# Designing a minibinder for the CS1 fimbrial major subunit

Loops pose an awkward chemical problem for a helical binder. Their nonpolar side chains offer surface to bury, but their exposed backbone groups need hydrogen-bond partners once water is displaced. The site studied here, on the CS1 type fimbrial major subunit, consisted mostly of such loops, rich in proline, glycine and valine. Every structure and binding outcome below was computed, not measured.

Target sequence: MFKKFAIAVPMTLLALSSSMAFAAEESRTSINITAEIPSRSFHALPVNPDFGKDERMHYDVSSRSLTDVRGTFDVKHTNGSVGAYVVGGPTPLFNGDPAAIIPLTYTFNGKVLTATSQEVVGDEESNYGMRADLVITAGKVFDNHVGLYTANPVVMFDAIPRI

Starting binder, 92 residues: SKEELKEEFARNFFQNVAYFASQREEGISEETEEDFRDAFRNMFRYYRKEGVTAEDIREVIESSLASLGFENEELREFLRKMFEEILEELDQ

In silico complex, binder last:
């Protein structure tokens, strides 16, 4: 369920790492998604325009795991295919303590994203447009993973020209 | 804005440096280390293209390395050298 909760908390890297308050704070996430308006030749836009503004992973006590973040995108490119990547690579969840990193996996249209653009939607499918999901999955949570975790990934979509 | 972009870079960089450092502590292959280097090249190229200056990047590198509290000064110096090399590559 998406929440439109606009808490603009500037992320100073260490000042916001509080290990004492599990339930008192909301995570602030800035997702810098590039979007094109309204080009008939190329776009990659979230179906829900609020996606990326305040995404939360819920901790499930019984499974000791974090729930996925999922956003659906409308993707089209009439002159080629569509690529995607995460700027700087798969940005992890972090609370200020390097010993307590929780890795994240970014999967778009079933393809695991890296720092390097790769084709995620083929020429034929992108030509008439399609919907595909971005799914962000957390790694295993251990006993040392305590407190408020944040991630600020930038996911990019590229128009890959037909050769 | 320019300040928002620098803050975004700072957060993104800090999280990824912490990740790289944690993975190096566990032991990684030369191939995996090169993958991390390529990811940082991608990050620096992206933000330079968006308008973050080389001076701003150096400032963020220094503050990030100081904030992570590495016990091993050798690791801090290694990272500083690596990031400066990447930054200099982009100026060519």

Binder helix 1 lay across the target's Thr91, Phe94 and Asn152, while helix 2 covered the area around target Val87 and Gly88. Each candidate was built from the current lead, initially this starting binder, and compared with it. All changes were to the binder.

## Tyr46→Phe and Arg76→Leu

Binder Tyr46, on helix 2, rested against target Val87, Val154 and Met156, while Arg76, on helix 4, made no lasting contact. Set against the starting design, this candidate was predicted to be a much stronger binder, and it became the current lead.

Phe46 kept target Val87 and Met156 but left Val154, and Leu76 stayed off the interface. Binder Asn12 also lost its hydrogen bond to the target's Asn152 backbone. Removing a hydroxyl from nonpolar surroundings may have lowered the cost of shedding water, although Leu76 could have contributed indirectly.

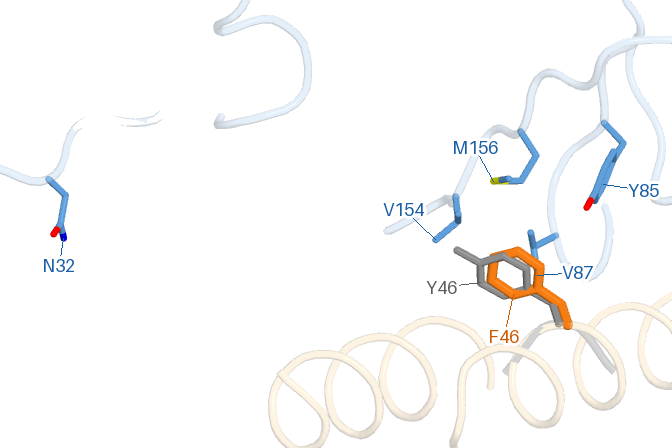
Tyr46→Phe near target Val87, Val154 and Met156, with the old side chain gray, the new one orange and target residues blue. In every panel, a dashed line is a polar contact in that particular model; the text goes by what most predictions agree on, which may be fewer bonds.

## Asn42→Tyr and Met43→Tyr

On helix 2, Asn42 touched target Tyr85 and Ala115 and hydrogen-bonded to the backbone of Gly88 and Ala115. Met43 lay against target Val87 and Gly88. Predicted binding was judged far worse than the current lead's, and the candidate was dropped.

No reliable bound arrangement emerged. Adjacent aromatic rings may have been too bulky for a helix running so close to the target backbone.

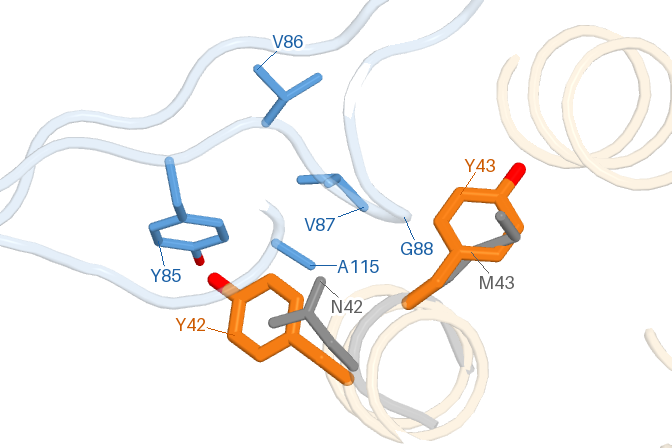
Asn42→Tyr and Met43→Tyr overlaid on the earlier design's pose, near target Tyr85, Val87, Gly88 and Ala115.

## Arg11→Lys and Asn12→Ser

On helix 1, Arg11 leaned on target Asn152, and Asn12 now hydrogen-bonded to the backbone of target Val87. The pair amounted to an upgrade in predicted binding and was carried forward.

Lys11 kept the contact with target Asn152, and Ser12 bonded to that residue's backbone. Elsewhere, binder Asn42 lost its bond to target Gly88 and its packing on Ala115, and binder Leu68 left target Pro98. The shorter serine may have let helix 1 sit more comfortably, though its effect could not be separated from the lysine's.

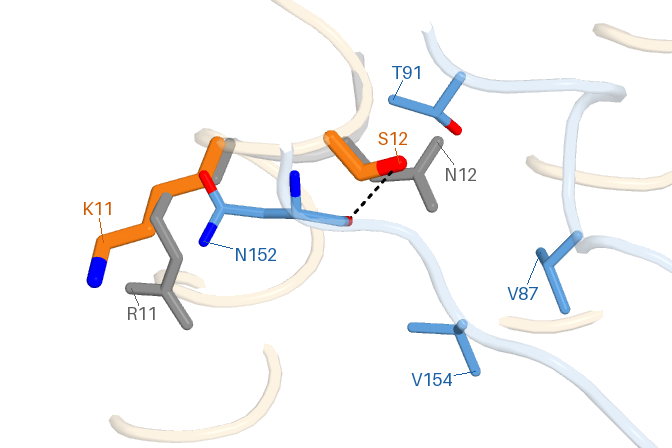
Arg11→Lys and Asn12→Ser beside target Val87, Thr91, Asn152 and Val154.

## Lys11→Gly and Phe46→Tyr

Binder Lys11 touched target Asn152, and Phe46 covered target Val87 and Met156. Were the binder to take on both changes, the expected result would be a large loss of binding, so neither was kept.

Gly11 made no stable contact, while Tyr46 touched the same residues as phenylalanine had. Glycine removes a side chain and tends to loosen a helix, and tyrosine returned a hydroxyl to a nonpolar patch. Either could have been costly.

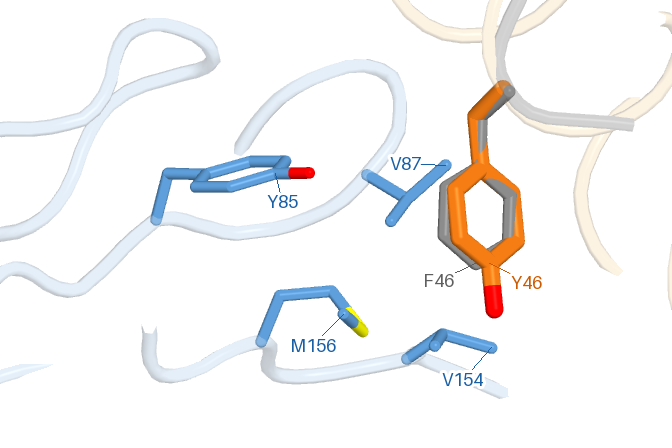
Phe46→Tyr among target Tyr85, Val87, Val154 and Met156.

## Gln15→Arg, Met43→Lys and Phe46→Tyr

Gln15, on helix 1, nestled among target Thr91, Phe94, Ala151 and Asn152, hydrogen-bonding to the Thr150 and Asn152 backbone and to the Asn152 side chain. Binder Met43 and Phe46 shared target Val87, also reaching Gly88 and Met156 respectively. The modeled candidate engaged the target far less strongly than the current lead did, and was discarded.

Its position on the target was uncertain. Arginine probably could not reproduce the glutamine's paired donor and acceptor, and lysine brought charge to a nonpolar contact, but no single cause was isolated.

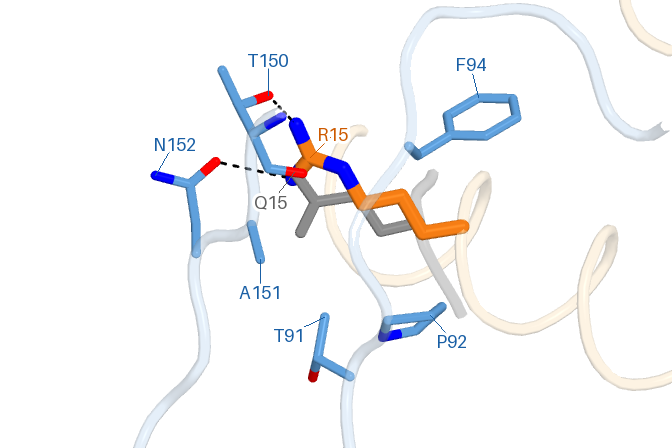
Gln15→Arg near target Thr91, Phe94, Thr150 and Asn152.

## Phe14→Leu and Ile61→Val

Phe14, on helix 1, sat against target Phe94, while Ile61, on helix 3, had no regular target contact. The computed binding call was a gain, and this candidate became the current lead.

Leu14 still met target Phe94, and Val61 remained away from the interface. An aromatic partner was evidently unnecessary. The smaller side chains may have fitted or packed better, but the contacts did not explain the gain.

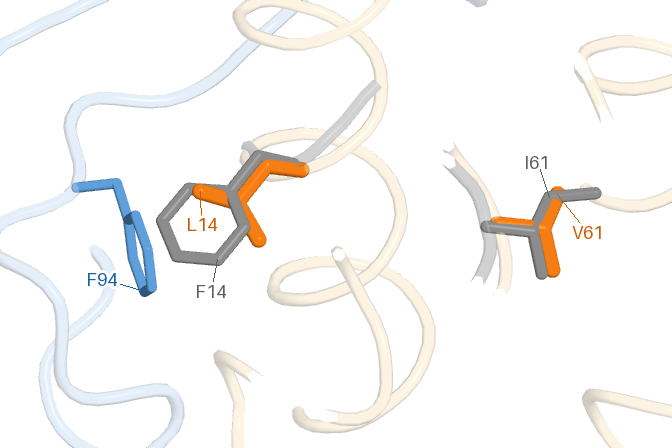
The Phe14→Leu and Ile61→Val candidate, with target Phe94.

## Glu8→Asn and Asn16→Ala

On helix 1, Glu8 lay against target Val154, and Asn16 both touched and hydrogen-bonded to target Thr91. Beside the current lead, this candidate was predicted to be a much weaker binder, and it was set aside.

Neither shorter side chain held a contact, and binder Gln15 lost its packing on target Asn152. Binder Asn42 gained a bond to the target's Gly88 backbone and Phe46 reached target Val154, but these apparently could not offset the loosening of helix 1.

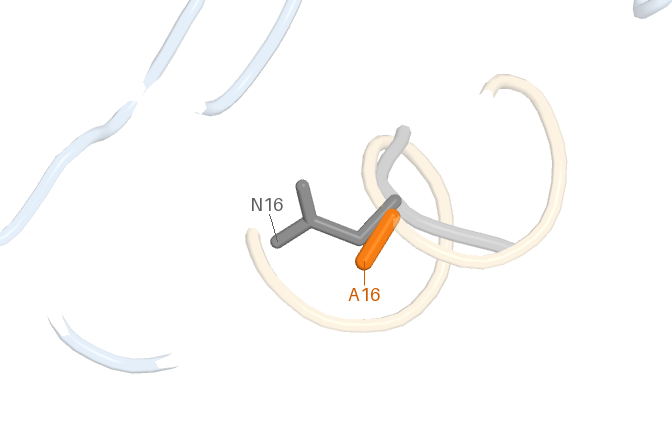
Asn16→Ala with the old binder overlaid on the new pose and no target residue close enough to draw.

## Ser22→Ile and Met43→Tyr

Ser22, on helix 1, only grazed target Pro98 and Ile101, while binder Met43 covered target Val87 and Gly88. Computed binding was judged far worse, and the current lead stood.

Ile22 settled against target Pro98, Ala99 and Ile101, and Tyr43 kept the methionine's partners, but binder Ser12 lost its bond to the target's Asn152 backbone. The added bulk may have shifted the binder, so that broader contact came with a poorer fit.

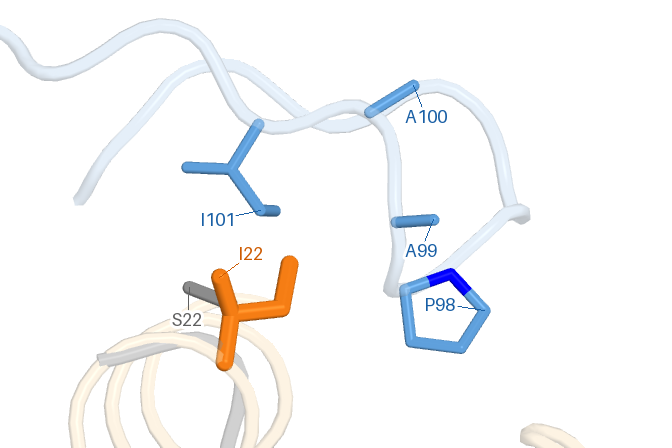
Ser22→Ile near target Pro98, Ala99 and Ile101, with the old binder overlaid on the new pose.

## Ser22→His, Ser67→Ala and Leu90→Ala

Binder Ser22 brushed target Pro98 and Ile101. Ser67, on helix 3, and Leu90, on helix 4, had no persistent target contact. The set was about neutral for predicted binding and was not adopted.

His22 reached target Ala99 and Ile101, both alanines stayed off the interface, and binder Asn42 gained a bond to the target's Ala115 backbone. Position 22 seemed to have room for a larger residue without rewarding it.

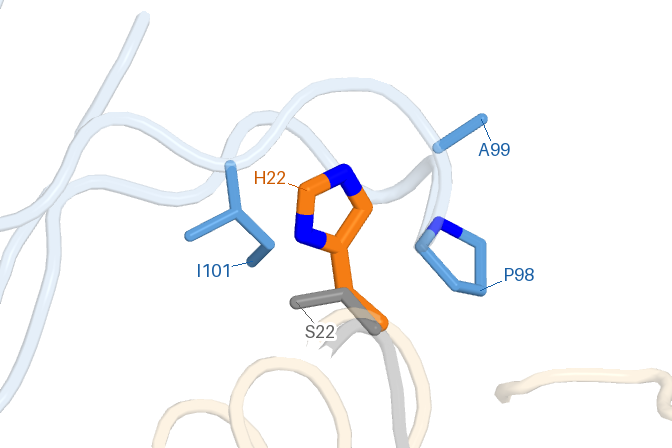
Ser22→His beside target Pro98, Ala99 and Ile101.

## Lys11→Arg, Ser12→Ala and Leu14→Ile

Binder Lys11 touched target Asn152, Ser12 bonded to that residue's backbone, and Leu14 met target Phe94. With these changes, the model indicated essentially no change in binding, and the current lead was retained.

Arg11 kept the lysine's contact, but Ala12 only skimmed target Thr91 and Asn152, and Ile14 scarcely reached Phe94. Binder Asn16 gained a bond to the target's Gly88 backbone, and binder Tyr47 met target Val87, perhaps compensating. The serine's hydrogen bond appeared dispensable in this setting.

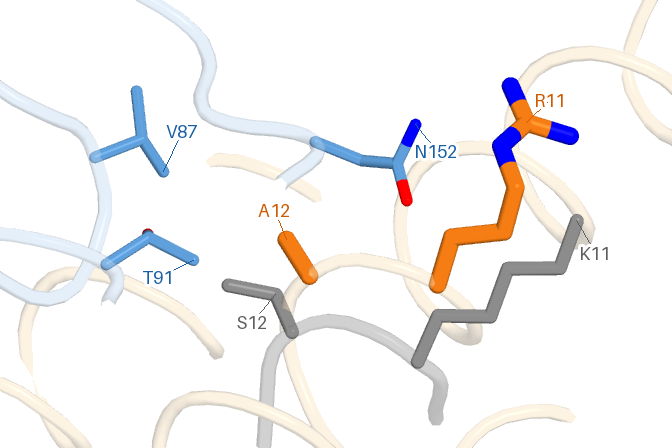
Lys11→Arg and Ser12→Ala near target Val87, Thr91 and Asn152.

## Ser12→Asp and Phe46→Leu

Binder Ser12 bonded to the target's Asn152 backbone, and Phe46 spanned target Val87 and Met156. This candidate was predicted to engage the target much less strongly than the current lead, and went no further.

Asp12 made only glancing contact with target Val87, Thr91, Asn152 and Val154, while Leu46 kept just Val87. Binder Asn16 gained contact with target Gly88, but Glu8 left target Val154 and Gln15 lost its packing on target Asn152. A partly buried charge without a partner, a shorter reach at position 46, or both, could have been responsible.

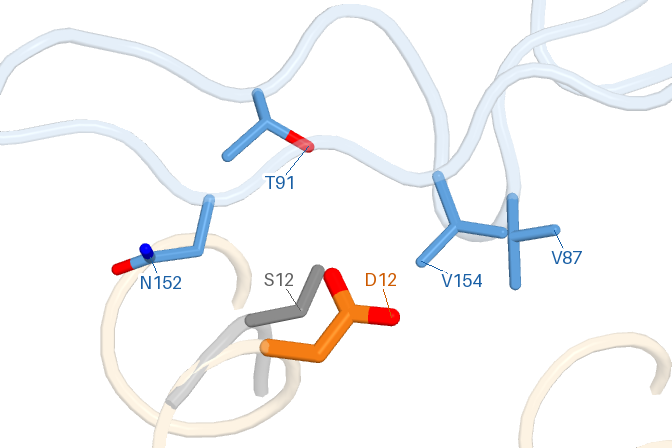
Ser12→Asp among target Val87, Thr91, Asn152 and Val154.

## Asn42→Leu, Glu50→Arg and Phe70→Leu

Binder Asn42 by now only brushed target Ala115 and Thr116. Glu50, also on helix 2, held no contact, and Phe70, in a binder loop, rested on target Pro98. The predicted call was a gain in binding, and the candidate became the current lead.

Leu42 packed against target Ala115, while Arg50 grazed Met156 and Leu70 only skimmed Pro98. Binder Asn16 gained a bond to the target's Gly88 backbone. Replacing an underused amide with a moderately sized nonpolar group plausibly helped, though the credit could not be divided.

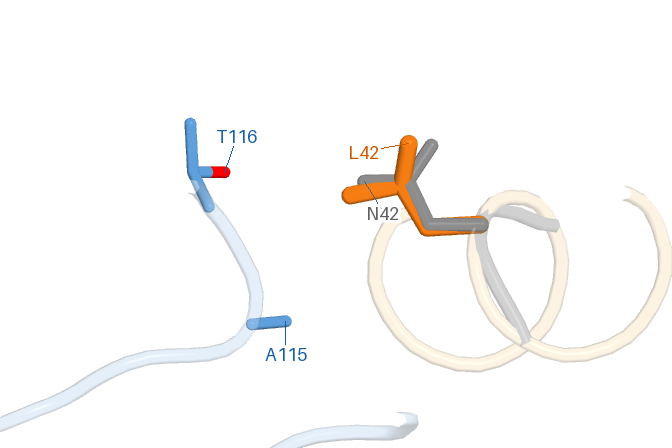
Asn42→Leu beside target Ala115 and Thr116.

## Tyr19→Ile and Met43→Leu

Tyr19, on helix 1, lay across target Pro92, Ile101 and Pro103, and binder Met43 covered target Val87 and Gly88. Compared with the current lead, the candidate was a far weaker binder in the prediction and was dropped.

No dependable complex was obtained. Isoleucine lacks the flat ring that suits proline surfaces, and branched leucine may not have followed the target backbone as flexible methionine did.

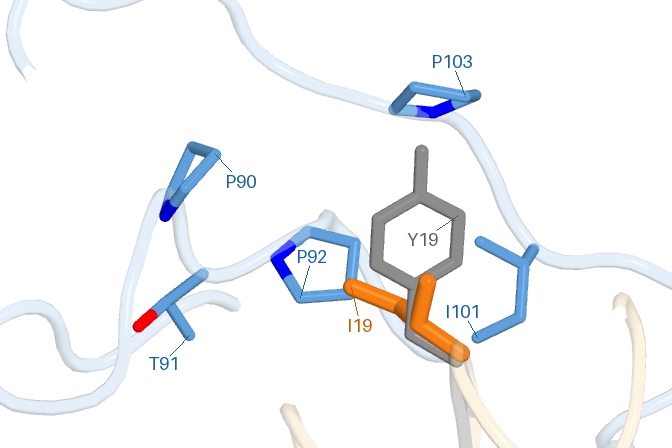
Tyr19→Ile overlaid on the earlier design's pose, near target Pro92, Ile101 and Pro103.

## Gln15→Leu and Leu68→Tyr

Binder Gln15 retained its hydrogen bonds to target Thr150 and Asn152, and its packing now included Pro92. Leu68, on helix 3, touched target Phe94. Modeled binding was judged far worse, so the current lead stayed.

The binder could not be placed with confidence. Leucine at position 15 would leave target backbone groups without their partner, and Tyr68 may have crowded target Phe94.

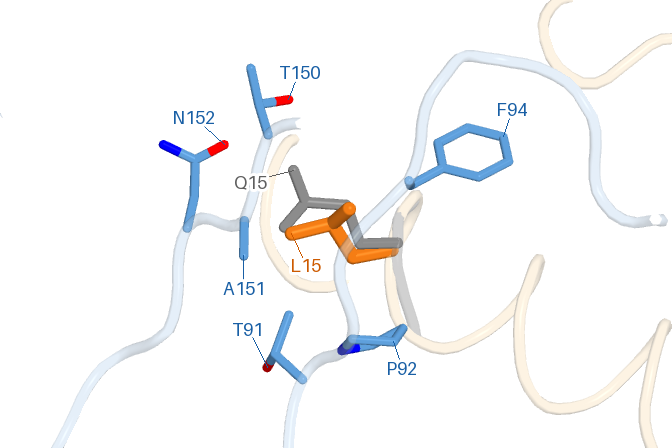
Gln15→Leu overlaid on the earlier design's pose, near target Phe94, Thr150 and Asn152.

## Lys11→His and Ala18→Ile

Binder Lys11 leaned on target Asn152, and Ala18, on helix 1, sat against target Phe94. The pair was a steep downgrade in predicted binding and was not kept.

The modeling gave no trustworthy placement. Where a methyl group already reached the target, isoleucine could have pushed the helix away, although histidine may also have fitted poorly.

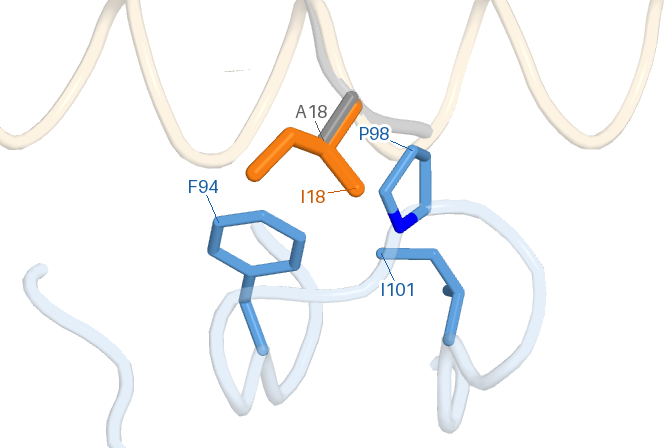
Ala18→Ile overlaid on the earlier design's pose, near target Phe94, Pro98 and Ile101.

## Asn16→Ile, Phe46→Leu and Leu70→Val

Binder Asn16 hydrogen-bonded to target Thr91 and the Gly88 backbone, Phe46 covered target Val87 and Met156, and Leu70 grazed target Pro98. Taking on these changes was expected to cause a large loss of binding, and the current lead was retained.

The bound arrangement was unresolved. Isoleucine cannot make the asparagine's side-chain hydrogen bonds, and leucine at position 46 had earlier fallen short of target Met156, so several causes were plausible.

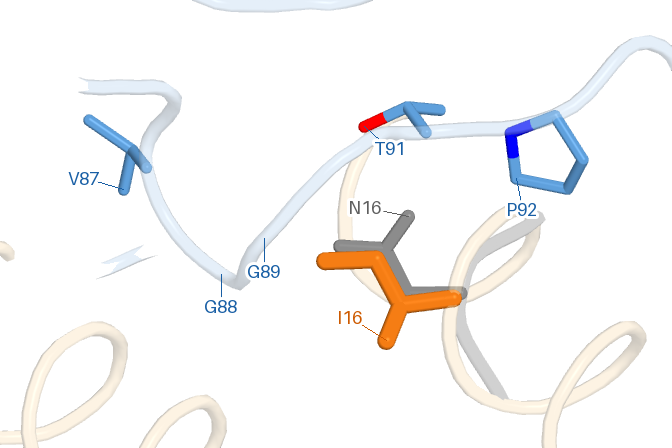
Asn16→Ile overlaid on the earlier design's pose, near target Val87, Gly88 and Thr91.

## Glu8→Gln and Glu25→Ser

Binder Glu8 rested on target Val154, while Glu25, further along helix 1, had no lasting contact. In the model, this candidate engaged the target about as strongly as the current lead, which remained in place.

Gln8 kept target Val154, and Ser25 stayed clear of the target. Since the shorter asparagine had lost this contact, length seemed to matter more than charge at position 8.

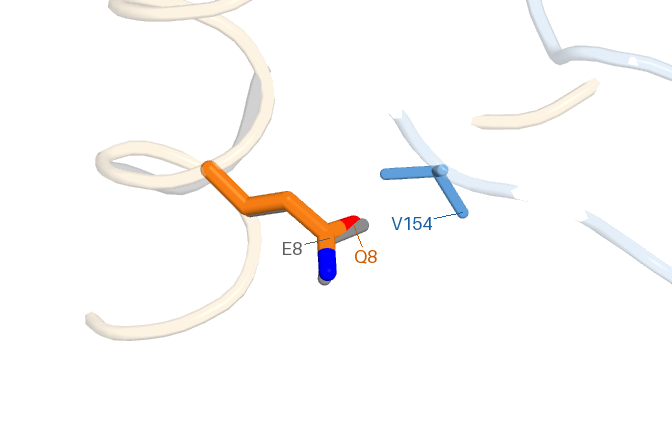
Glu8→Gln beside target Val154.

## The final design

The best design overall came from the Asn42→Leu, Glu50→Arg and Phe70→Leu candidate, which inherited Tyr46→Phe, Arg76→Leu, Arg11→Lys, Asn12→Ser, Phe14→Leu and Ile61→Val. It was predicted to bind far better than the starting design, with a confidently modeled interface.

Final sequence: SKEELKEEFAKSFLQNVAYFASQREEGISEETEEDFRDAFRLMFRFYRKRGVTAEDIREVVESSLASLGLENEELLEFLRKMFEEILEELDQ

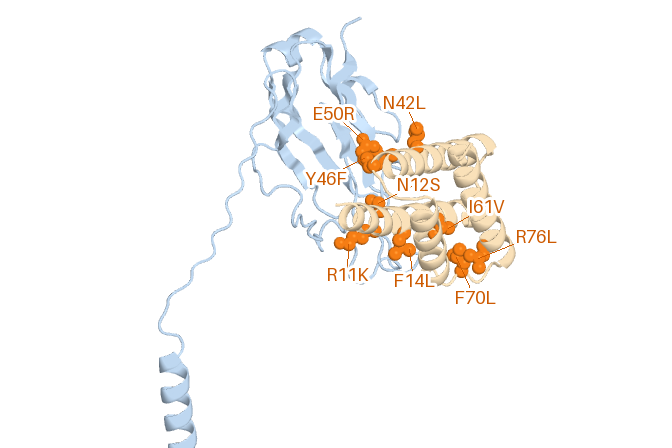
The final complex, with the target pale blue, the binder pale orange and side chains that differ from the start as orange spheres.

## What this target wants from a binder

Because changes came in groups, the preferences at individual positions remained inferences. The predictions favored a polar center on helix 1, with binder Gln15 bonding to target Thr150 and Asn152, and binder Asn16 to target Thr91 and Gly88. Beside these, they favored a small, uncharged residue at binder position 12, lysine or arginine at 11, and glutamate or glutamine at 8.

Around that center, they favored closely fitted nonpolar contacts. Binder Leu14, Ala18 and Leu68 surrounded target Phe94, and the ring of binder Tyr19 covered target Pro92, Ile101 and Pro103. On helix 2, Ala39 and Met43 lay over target Gly88, Leu42 met target Ala115, and Phe46 spanned target Val87 and Met156.

The predictions argued against replacing binder Gln15, Asn16, Tyr19 or Met43, adding bulk at 18, placing tyrosine at 42, or using tyrosine or leucine at 46. Glycine or histidine at 11, aspartate at 12 and asparagine at 8 likewise appeared only in candidates predicted to bind much worse, and extra contact at position 22 brought no computed benefit.